The target is a DUF718 domain protein from leotiomyceta.

Target sequence: MSDELPRRFAQTIKLKPEHVAEYKQVHARVWPEVLAQNEQCNIRDYSIFYDDQSHYLFASFKYVGTDFASDMKRMAENPRVREWWKMTDAFQESLVPGAVSSESVEPSWWKPIEEVFYQP

Starting nanobody, numbered sequentially along its chain: QVQLQESGGGLVQPGGSLRLSCAASGFTISNYDMGWFRQAPGKEREFVAASRSSTGRTNYADSVKGRFTISTDNAKNTVYLQMNSLNSGDTAVYYCAAALYFSGLGIRPGDVMYWGQGTQVTVSS

Structure prediction before any mutation:
């Protein structure tokens, strides 16, 4: 267990330009219930980066749990998380064809992207 | 609805070959790490092979290296496992699996988002 490789994940989505200030404001004070759910679902080192030229958001995190599918299902069942997603979804434009919301199982709202380099 | 449907299993003699297919619907395999696991009676489900179809990178369990080949056809949304030089230790139910991109191709069962129903491979002497 102590010698297992880290599980790292990255995602991207577009931020609507007219909502940039609002997006930054709500992320300066993320709801405690959302923060707690991330931690309870074994998410660590969660960062969201914004590029103001392309208007893309880039998120990354480490996963330290043992059952990712189960943890993600548990997160999606949390009513406070769903409320948070409804607000943040309204600021975003998915890059995944057919995606409708963060509450949908498939297609995913955020686009998973590949890690091409990592140095511990 | 997401589905993974395996086919191509069956009874084969030692030294023989089989090709498994896994047709995916409800999602696009090029956005996932696709893999094969197997489970022999009374044993834990074990990793066999994985492919990141967007790059063509692959990973294999030591017990199957050089004998098995994973491949994908993104246009058909299908994953394949070519199994050669089969022996009795390969007898198992084989499961197709889809996992979101994590670092590396060492997929554990807990990383899998979608499982297929399984196809039986029996190698009998």
């Amino acid at each position: 267990m102590s010698d297992e490789l880290p599980r790292r994940f990255a995602q991207t989505i577009k931020l609507k330009p007219e909502h940039v200030a609002e997006y930054k404001q709500v992320h300066a004070r993320v709801w405690p219930e959302v923060l707690a759910q991330n931690e309870q679902c074994n998410i660590r080192d969660y960062s969201i980066f914004y590029d103001d030229q392309s208007h893309y958001l880039f998120a990354s995190f480490k996963y330290v749990g043992t059952d990712f599918a189960s943890d993600m299902k548990r997160m999606a069942e949390n009513p406070r998380v769903r409320e948070w997603w409804k607000m943040t979804d309204a600021f975003q434009e998915s890059l995944v064809p057919g995606a409708v919301s963060s509450e949908s199982v498939e297609p995913s709202w955020w686009k998973p992207i590949e890690e091409v380099f990592y140095q511990p | 609805q997401v589905q993974l449907q395996e086919s191509g299993g069956g009874l084969v003699q030692p030294g023989g070959s089989l090709r498994l297919s896994c047709a995916a619907s409800g999602f696009t395999i090029s956005n996932y790490d696709m893999g094969w696991f197997r489970q022999a009676p009374g044993k834990e489900r074990e990793f066999v092979a994985a492919s990141r179809s967007s790059t063509g990178r692959t990973n294999y369990a030591d017990s199957v290296k050089g004998r098995f080949t994973i491949s994908t056809d993104n246009a058909k949304n299908t994953v394949y496992l070519q199994m050669n030089s089969l022996n009795s230790g390969d007898t198992a139910v084989y499961y197709c699996a889809a996992a979101l991109y994590f670092s590396g191709l060492g997929i554990r069962p807990g990383d899998v988002m979608y499982w297929g129903q399984g196809t039986q491979v029996t190698v009998s002497s």

None of these binders has been made or tested, so every structure and binding effect is a prediction.

If the binder is given R108A and M113L, it will likely bind far worse than the starting design, our first parent. Both positions lie in CDR3, where R108 rests against target R7 despite their like charges and M113 lies on target F68 and A69. The mutant has no reliable modelled pose, so we cannot tell which mutation does the harm.

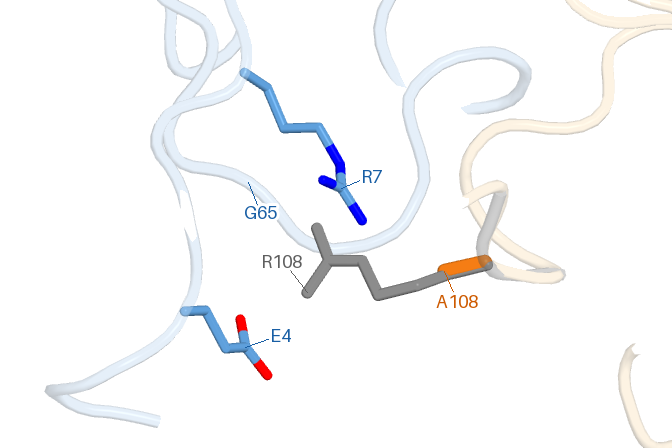
Binder R108A overlaid on the parent's pose, with the old side chain gray, the new one orange and target E4, R7 and G65 blue. In every panel, a dashed line is a polar contact in that particular model; the description keeps to bonds found in a majority of the models.

Think of R52Y with V112F as a predicted downgrade to binding. In the parent, R52 of CDR2 forms a salt bridge with target E114, while V112 of CDR3 only grazes target A69. Tyrosine cannot supply arginine's positive charge, a plausible cost, but this mutant's placement is uncertain and the bulkier phenylalanine may also matter.

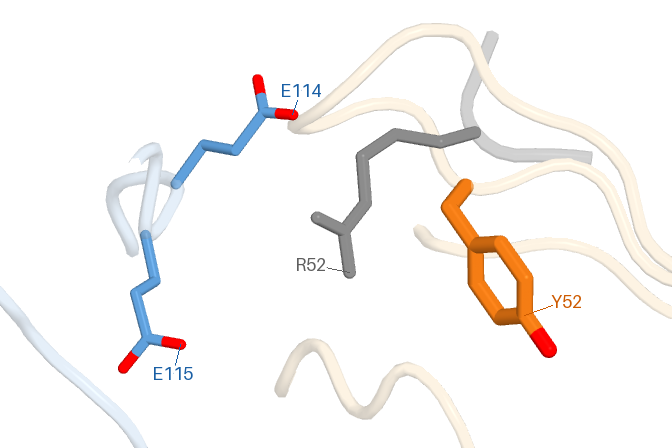
Binder R52Y overlaid on the parent's pose, with target E114 and E115.

The F102Y and R108E mutant looks, in prediction, like a far worse binder than the parent. F102 of CDR3 sits among target R7, F9, Y63 and F68, a largely aromatic patch where an added hydroxyl may be hard to bury. Glutamate at binder position 108 might seem a natural partner for target R7, but no dependable pose emerges to support that pairing.

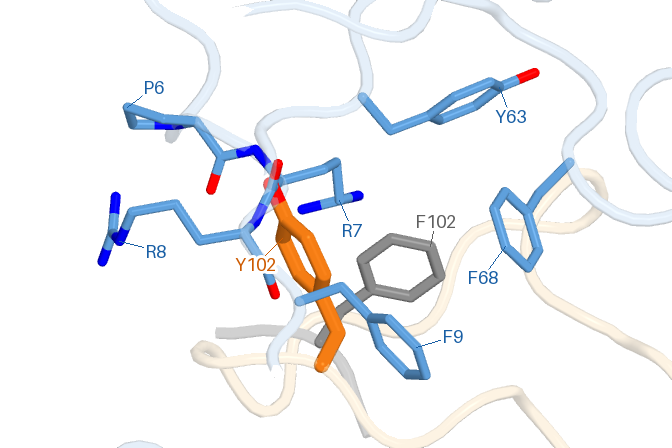
Binder F102Y overlaid on the parent's pose, with target P6, R7, R8, F9, Y63 and F68.

Given T55A and I107L, the nanobody is expected to bind better, and this mutant becomes the parent. Position 55 in CDR2 brushes target E114 both before and after, and position 107 in CDR3 goes from no steady contact to a light touch on target R7. Neighbouring binder R108 gains a hydrogen bond to the backbone of target L5, so the benefit may be indirect.

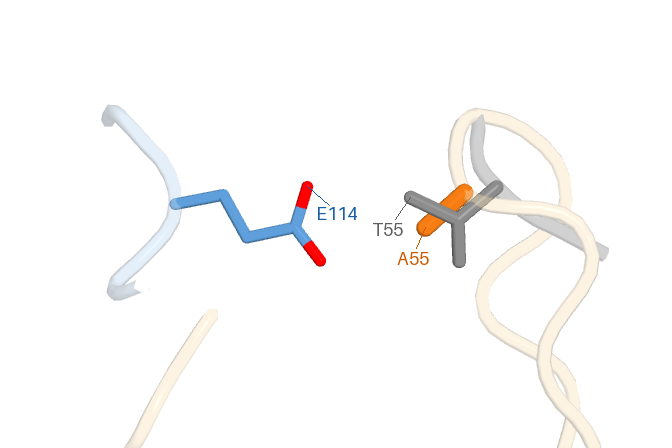
Binder T55A with target E114.

Count R57K with L100S as a large predicted downgrade. The parent's R57, in CDR2, forms a salt bridge with target E114, and L100, in CDR3, lies against target F9 and F68. Lysine keeps the charge with less reach, while serine offers aromatic rings little nonpolar surface. Either could explain why the mutant finds no convincing position on the target.

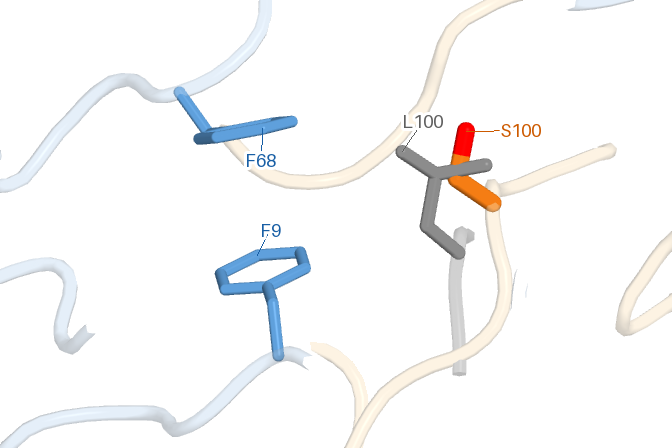
Binder L100S with target F9 and F68.

The F27R and D111E mutant is modelled as a much weaker binder than the parent, with no trustworthy pose. F27 of CDR1 had leaned on target E106, and D111 of CDR3 had formed a salt bridge with target R7. Both new side chains are opposite in charge to those partners, which suggests that matching charges is not enough without the proper shape and length.

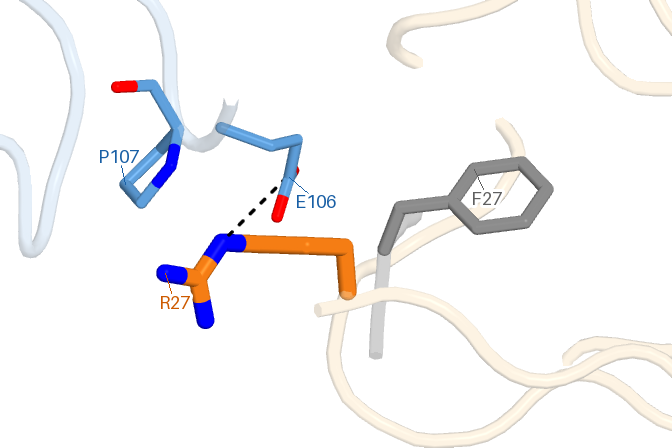
Binder F27R with target E106 and P107.

If the binder takes L100I, G106A and D111W, all in CDR3, its predicted binding falls sharply. Tryptophan removes the charge that paired with target R7, and isoleucine reshapes the side chain facing target F9 and F68. Alanine may also restrict the backbone where binder G106 hydrogen-bonds to target R7. With the bound arrangement unresolved, these remain possible causes only.

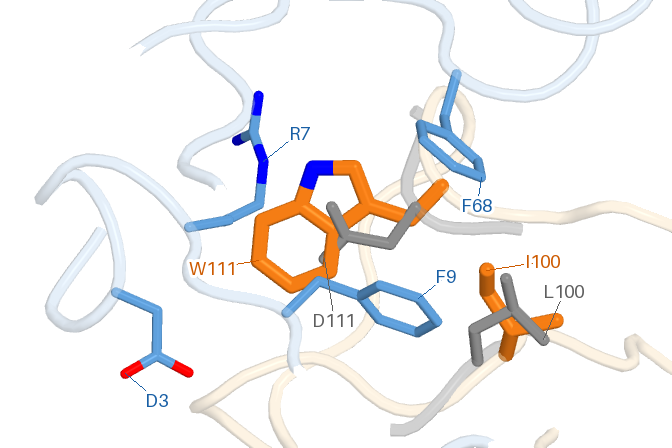
Binder L100I and D111W with target D3, R7, F9 and F68.

Think of R57T with M113W as a steep downgrade in computed binding. Threonine cannot replace the salt bridge from binder R57 to target E114, and a rigid tryptophan may not fit where flexible methionine meets target F68 and A69. The mutant cannot be placed with confidence, so its own contacts are unknown.

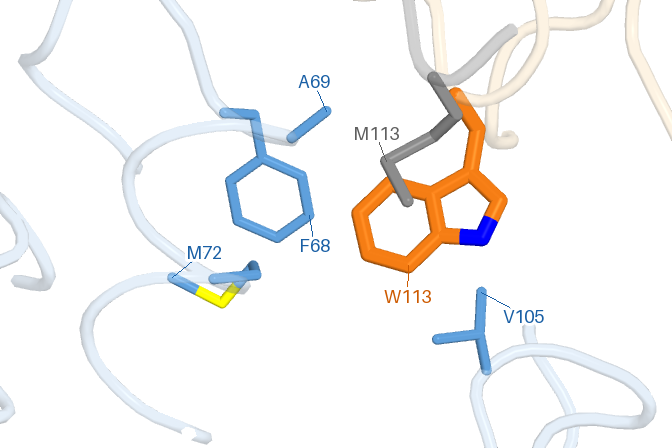
Binder M113W with target F68, A69, M72 and V105.

The L100I, F102I and L107M mutant looks like a worse binder than the parent in prediction. Both new isoleucines keep target F9 but lose target F68, with I100 picking up target P112 and I102 retaining target R7. Binder position 107 still only skims target R7. Elsewhere, binder Y101 gains contact with target E114, but binder Y32 loses its packing against target E106 and binder S103 its hydrogen bonds to the backbone of target R8. Branching close to the backbone may shift the whole loop.

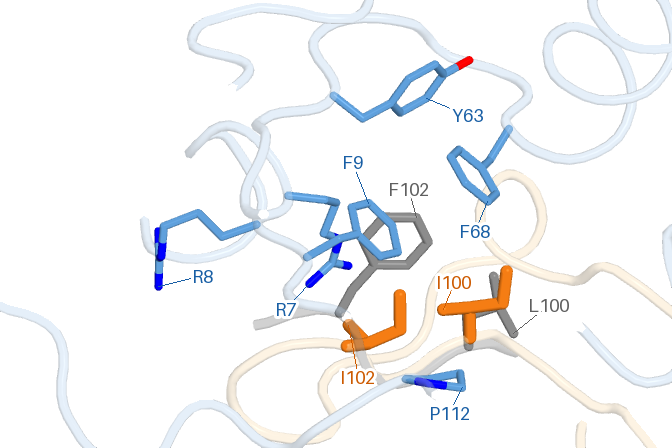
Binder F102I and L100I with target R7, R8, F9, Y63, F68 and P112.

With F102K and D111F, the binder is expected to bind far worse, and its pose becomes uncertain. Lysine puts a charge where binder F102 lay against target R7, F9 and F68, while phenylalanine removes the salt bridge from binder D111 to target R7. The pair probably gives that arginine a repelling neighbour while taking away its acidic partner.

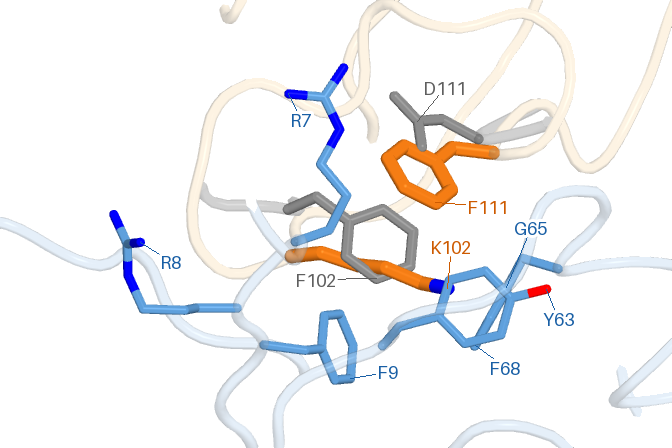
Binder F102K and D111F overlaid on the parent's pose, with target R7, R8, F9, Y63, G65 and F68.

Think of Y101M, R108S and G110R as a large predicted upgrade, and all three CDR3 mutations are carried forward. Binder Y101 lay on target P112, whereas methionine extends along target P112, I113 and E114. Binder R108 had hydrogen-bonded to the backbone of target D3 and L5 and formed a salt bridge with target E4, while pressing against positive target R7. Serine instead hydrogen-bonds to target E4 and R7.

Binder R110 keeps glycine's backbone hydrogen bond with target F68. It adds a salt bridge to target E4, hydrogen bonds to the backbone of target L5 and G65, and packing against target E4, R7 and T66. Arginine's job seems to move to a better position, although it still sits near the like charge of target R7. Binder R52 loses its packing on target E114, and binder G106 its hydrogen bond to target R7. No single mutation can be given the credit.

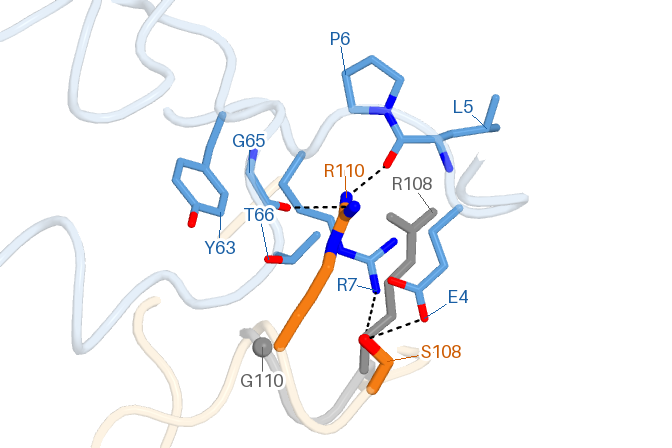
Binder G110R and R108S with target E4, L5, P6, R7, Y63, G65 and T66.

The F27D and M113P mutant is predicted to be a far worse binder than this new parent, and it has no well-defined pose. Aspartate brings a negative charge to where binder F27 touched acidic target E106. Proline replaces the methionine lying on target F68 and A69 and constrains the CDR3 backbone. Repulsion and loop distortion are both reasonable suspects.

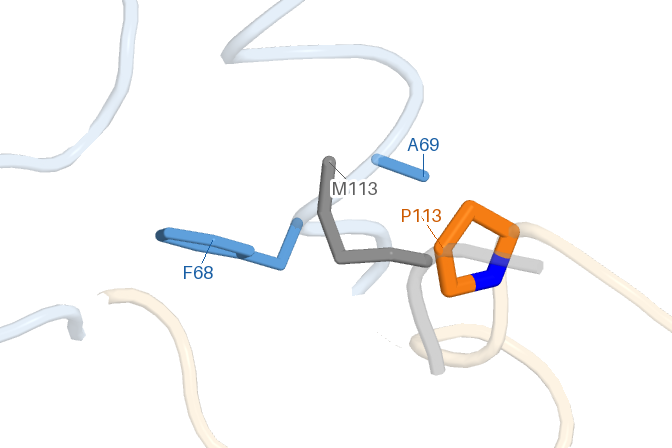
Binder M113P with target F68 and A69.

If the binder is given L100F and D111Q, expect it to bind much more weakly. In the parent, L100 contacts target F68, and D111 both rests on target R7 and forms a salt bridge with it. Glutamine is polar but uncharged, and phenylalanine may be too large for leucine's place. The modelled complex is too uncertain to separate these effects.

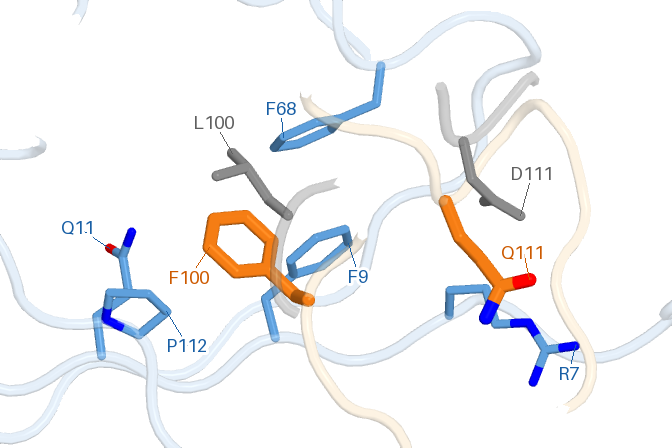
Binder L100F and D111Q with target R7, F9, Q11, F68 and P112.

Count Y32K with G106H as a predicted upgrade, which makes this mutant the parent. In CDR1, tyrosine's hydrogen bond and packing with target E106 give way to a lysine salt bridge. In CDR3, histidine brushes target S2 and R7, where glycine brushed only R7. Binder L100 also gains target P112, while binder M113 loses target A69. The new charge pair is an appealing explanation, but neither mutation is tried alone.

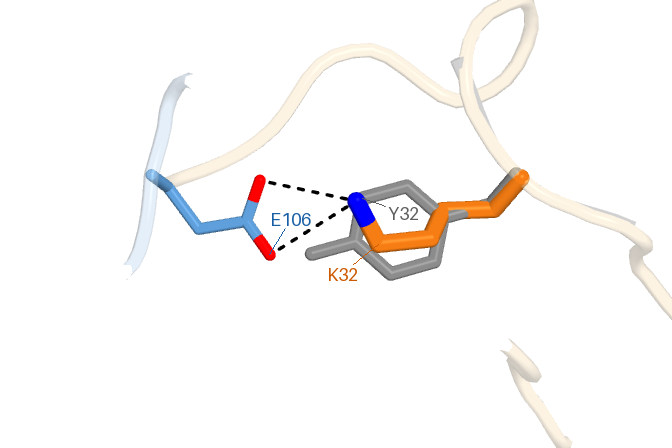
Binder Y32K with target E106.

The F27H, R57K and R110L mutant looks far worse than the parent in computed binding, with no credible placement on the target. Leucine's side chain cannot reproduce the hydrogen bonds from binder R110 to the backbone of target D3, L5, Y63 and G65. The other mutations alter the ring against target E106 and the salt bridge partner of target E114, so they may share the blame.

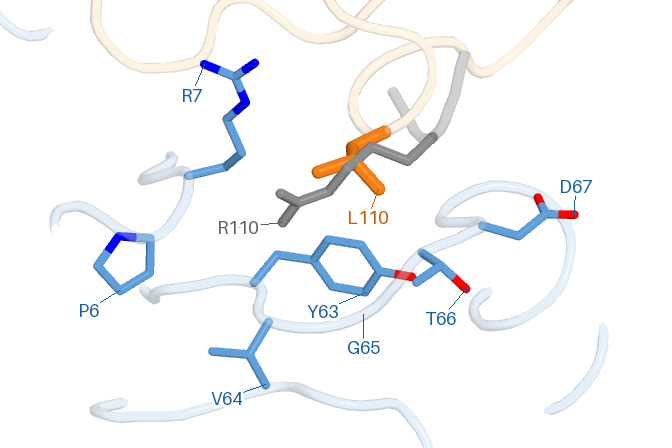
Binder R110L with target P6, R7, Y63, V64, G65, T66 and D67.

Given L100G and S108T, the binder is predicted to bind worse, so the parent stays. Binder L100 lay against target F9, F68 and P112, whereas glycine scarcely reaches F9. Binder S108 rested on target D3, whereas threonine only grazes target D3 and R7. Lost hydrophobic packing is a likely contributor.

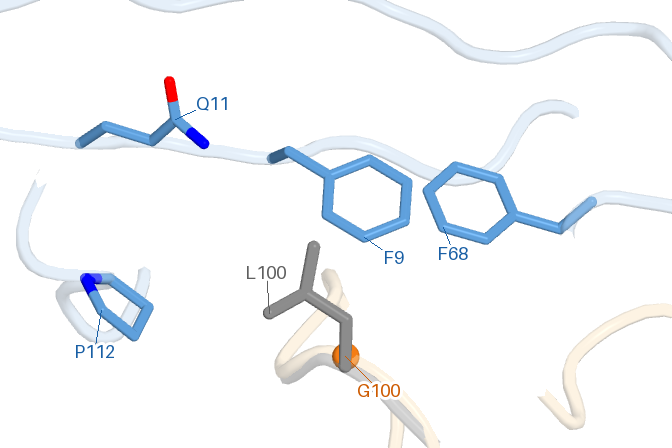
Binder L100G with target F9, Q11, F68 and P112.

The best design overall carries Y32K, T55A, Y101M, G106H, I107L, R108S and G110R. It has a confidently modelled interface and is predicted to bind far better than the starting nanobody.

Final sequence: QVQLQESGGGLVQPGGSLRLSCAASGFTISNKDMGWFRQAPGKEREFVAASRSSAGRTNYADSVKGRFTISTDNAKNTVYLQMNSLNSGDTAVYYCAAALMFSGLHLSPRDVMYWGQGTQVTVSS

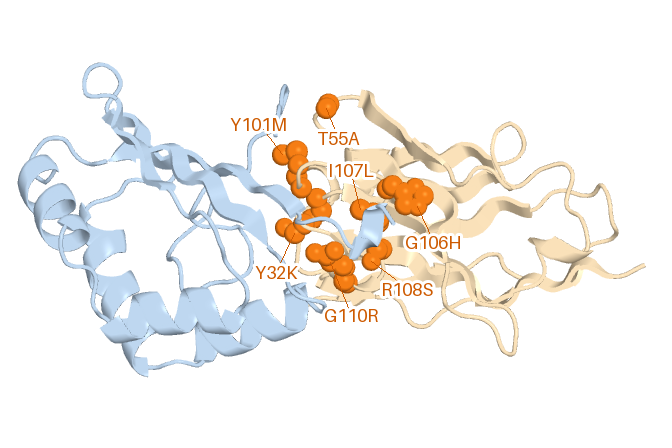
The whole final complex, with the target pale blue, the binder pale orange and side chains that differ from the start as orange spheres.

For this target, the predictions favor a CDR3 with a hydrophobic centre: leucine at binder position 100 against target F9, F68 and P112, methionine at 101 along target P112 to E114, and phenylalanine at 102 on target R7 and F9. Around it they favor polar anchors, with binder S103 bonded to the backbone of target R8 and binder D111 paired with target R7. A small serine at 108 goes well with an arginine at 110 that reaches the target's loop backbone.

Outside CDR3, the predictions favor positive side chains facing the target's glutamates. Binder R52 and R57 meet target E114, and binder K32 meets target E106, which the binder's aromatic F27 and Y114 also contact. Because the mutations come in groups, the warnings for individual positions are inferences. The predictions argue against removing these charges, shrinking or reshaping binder L100, making F102 polar or branched, and replacing F27, D111 or M113, even with a chemically similar residue.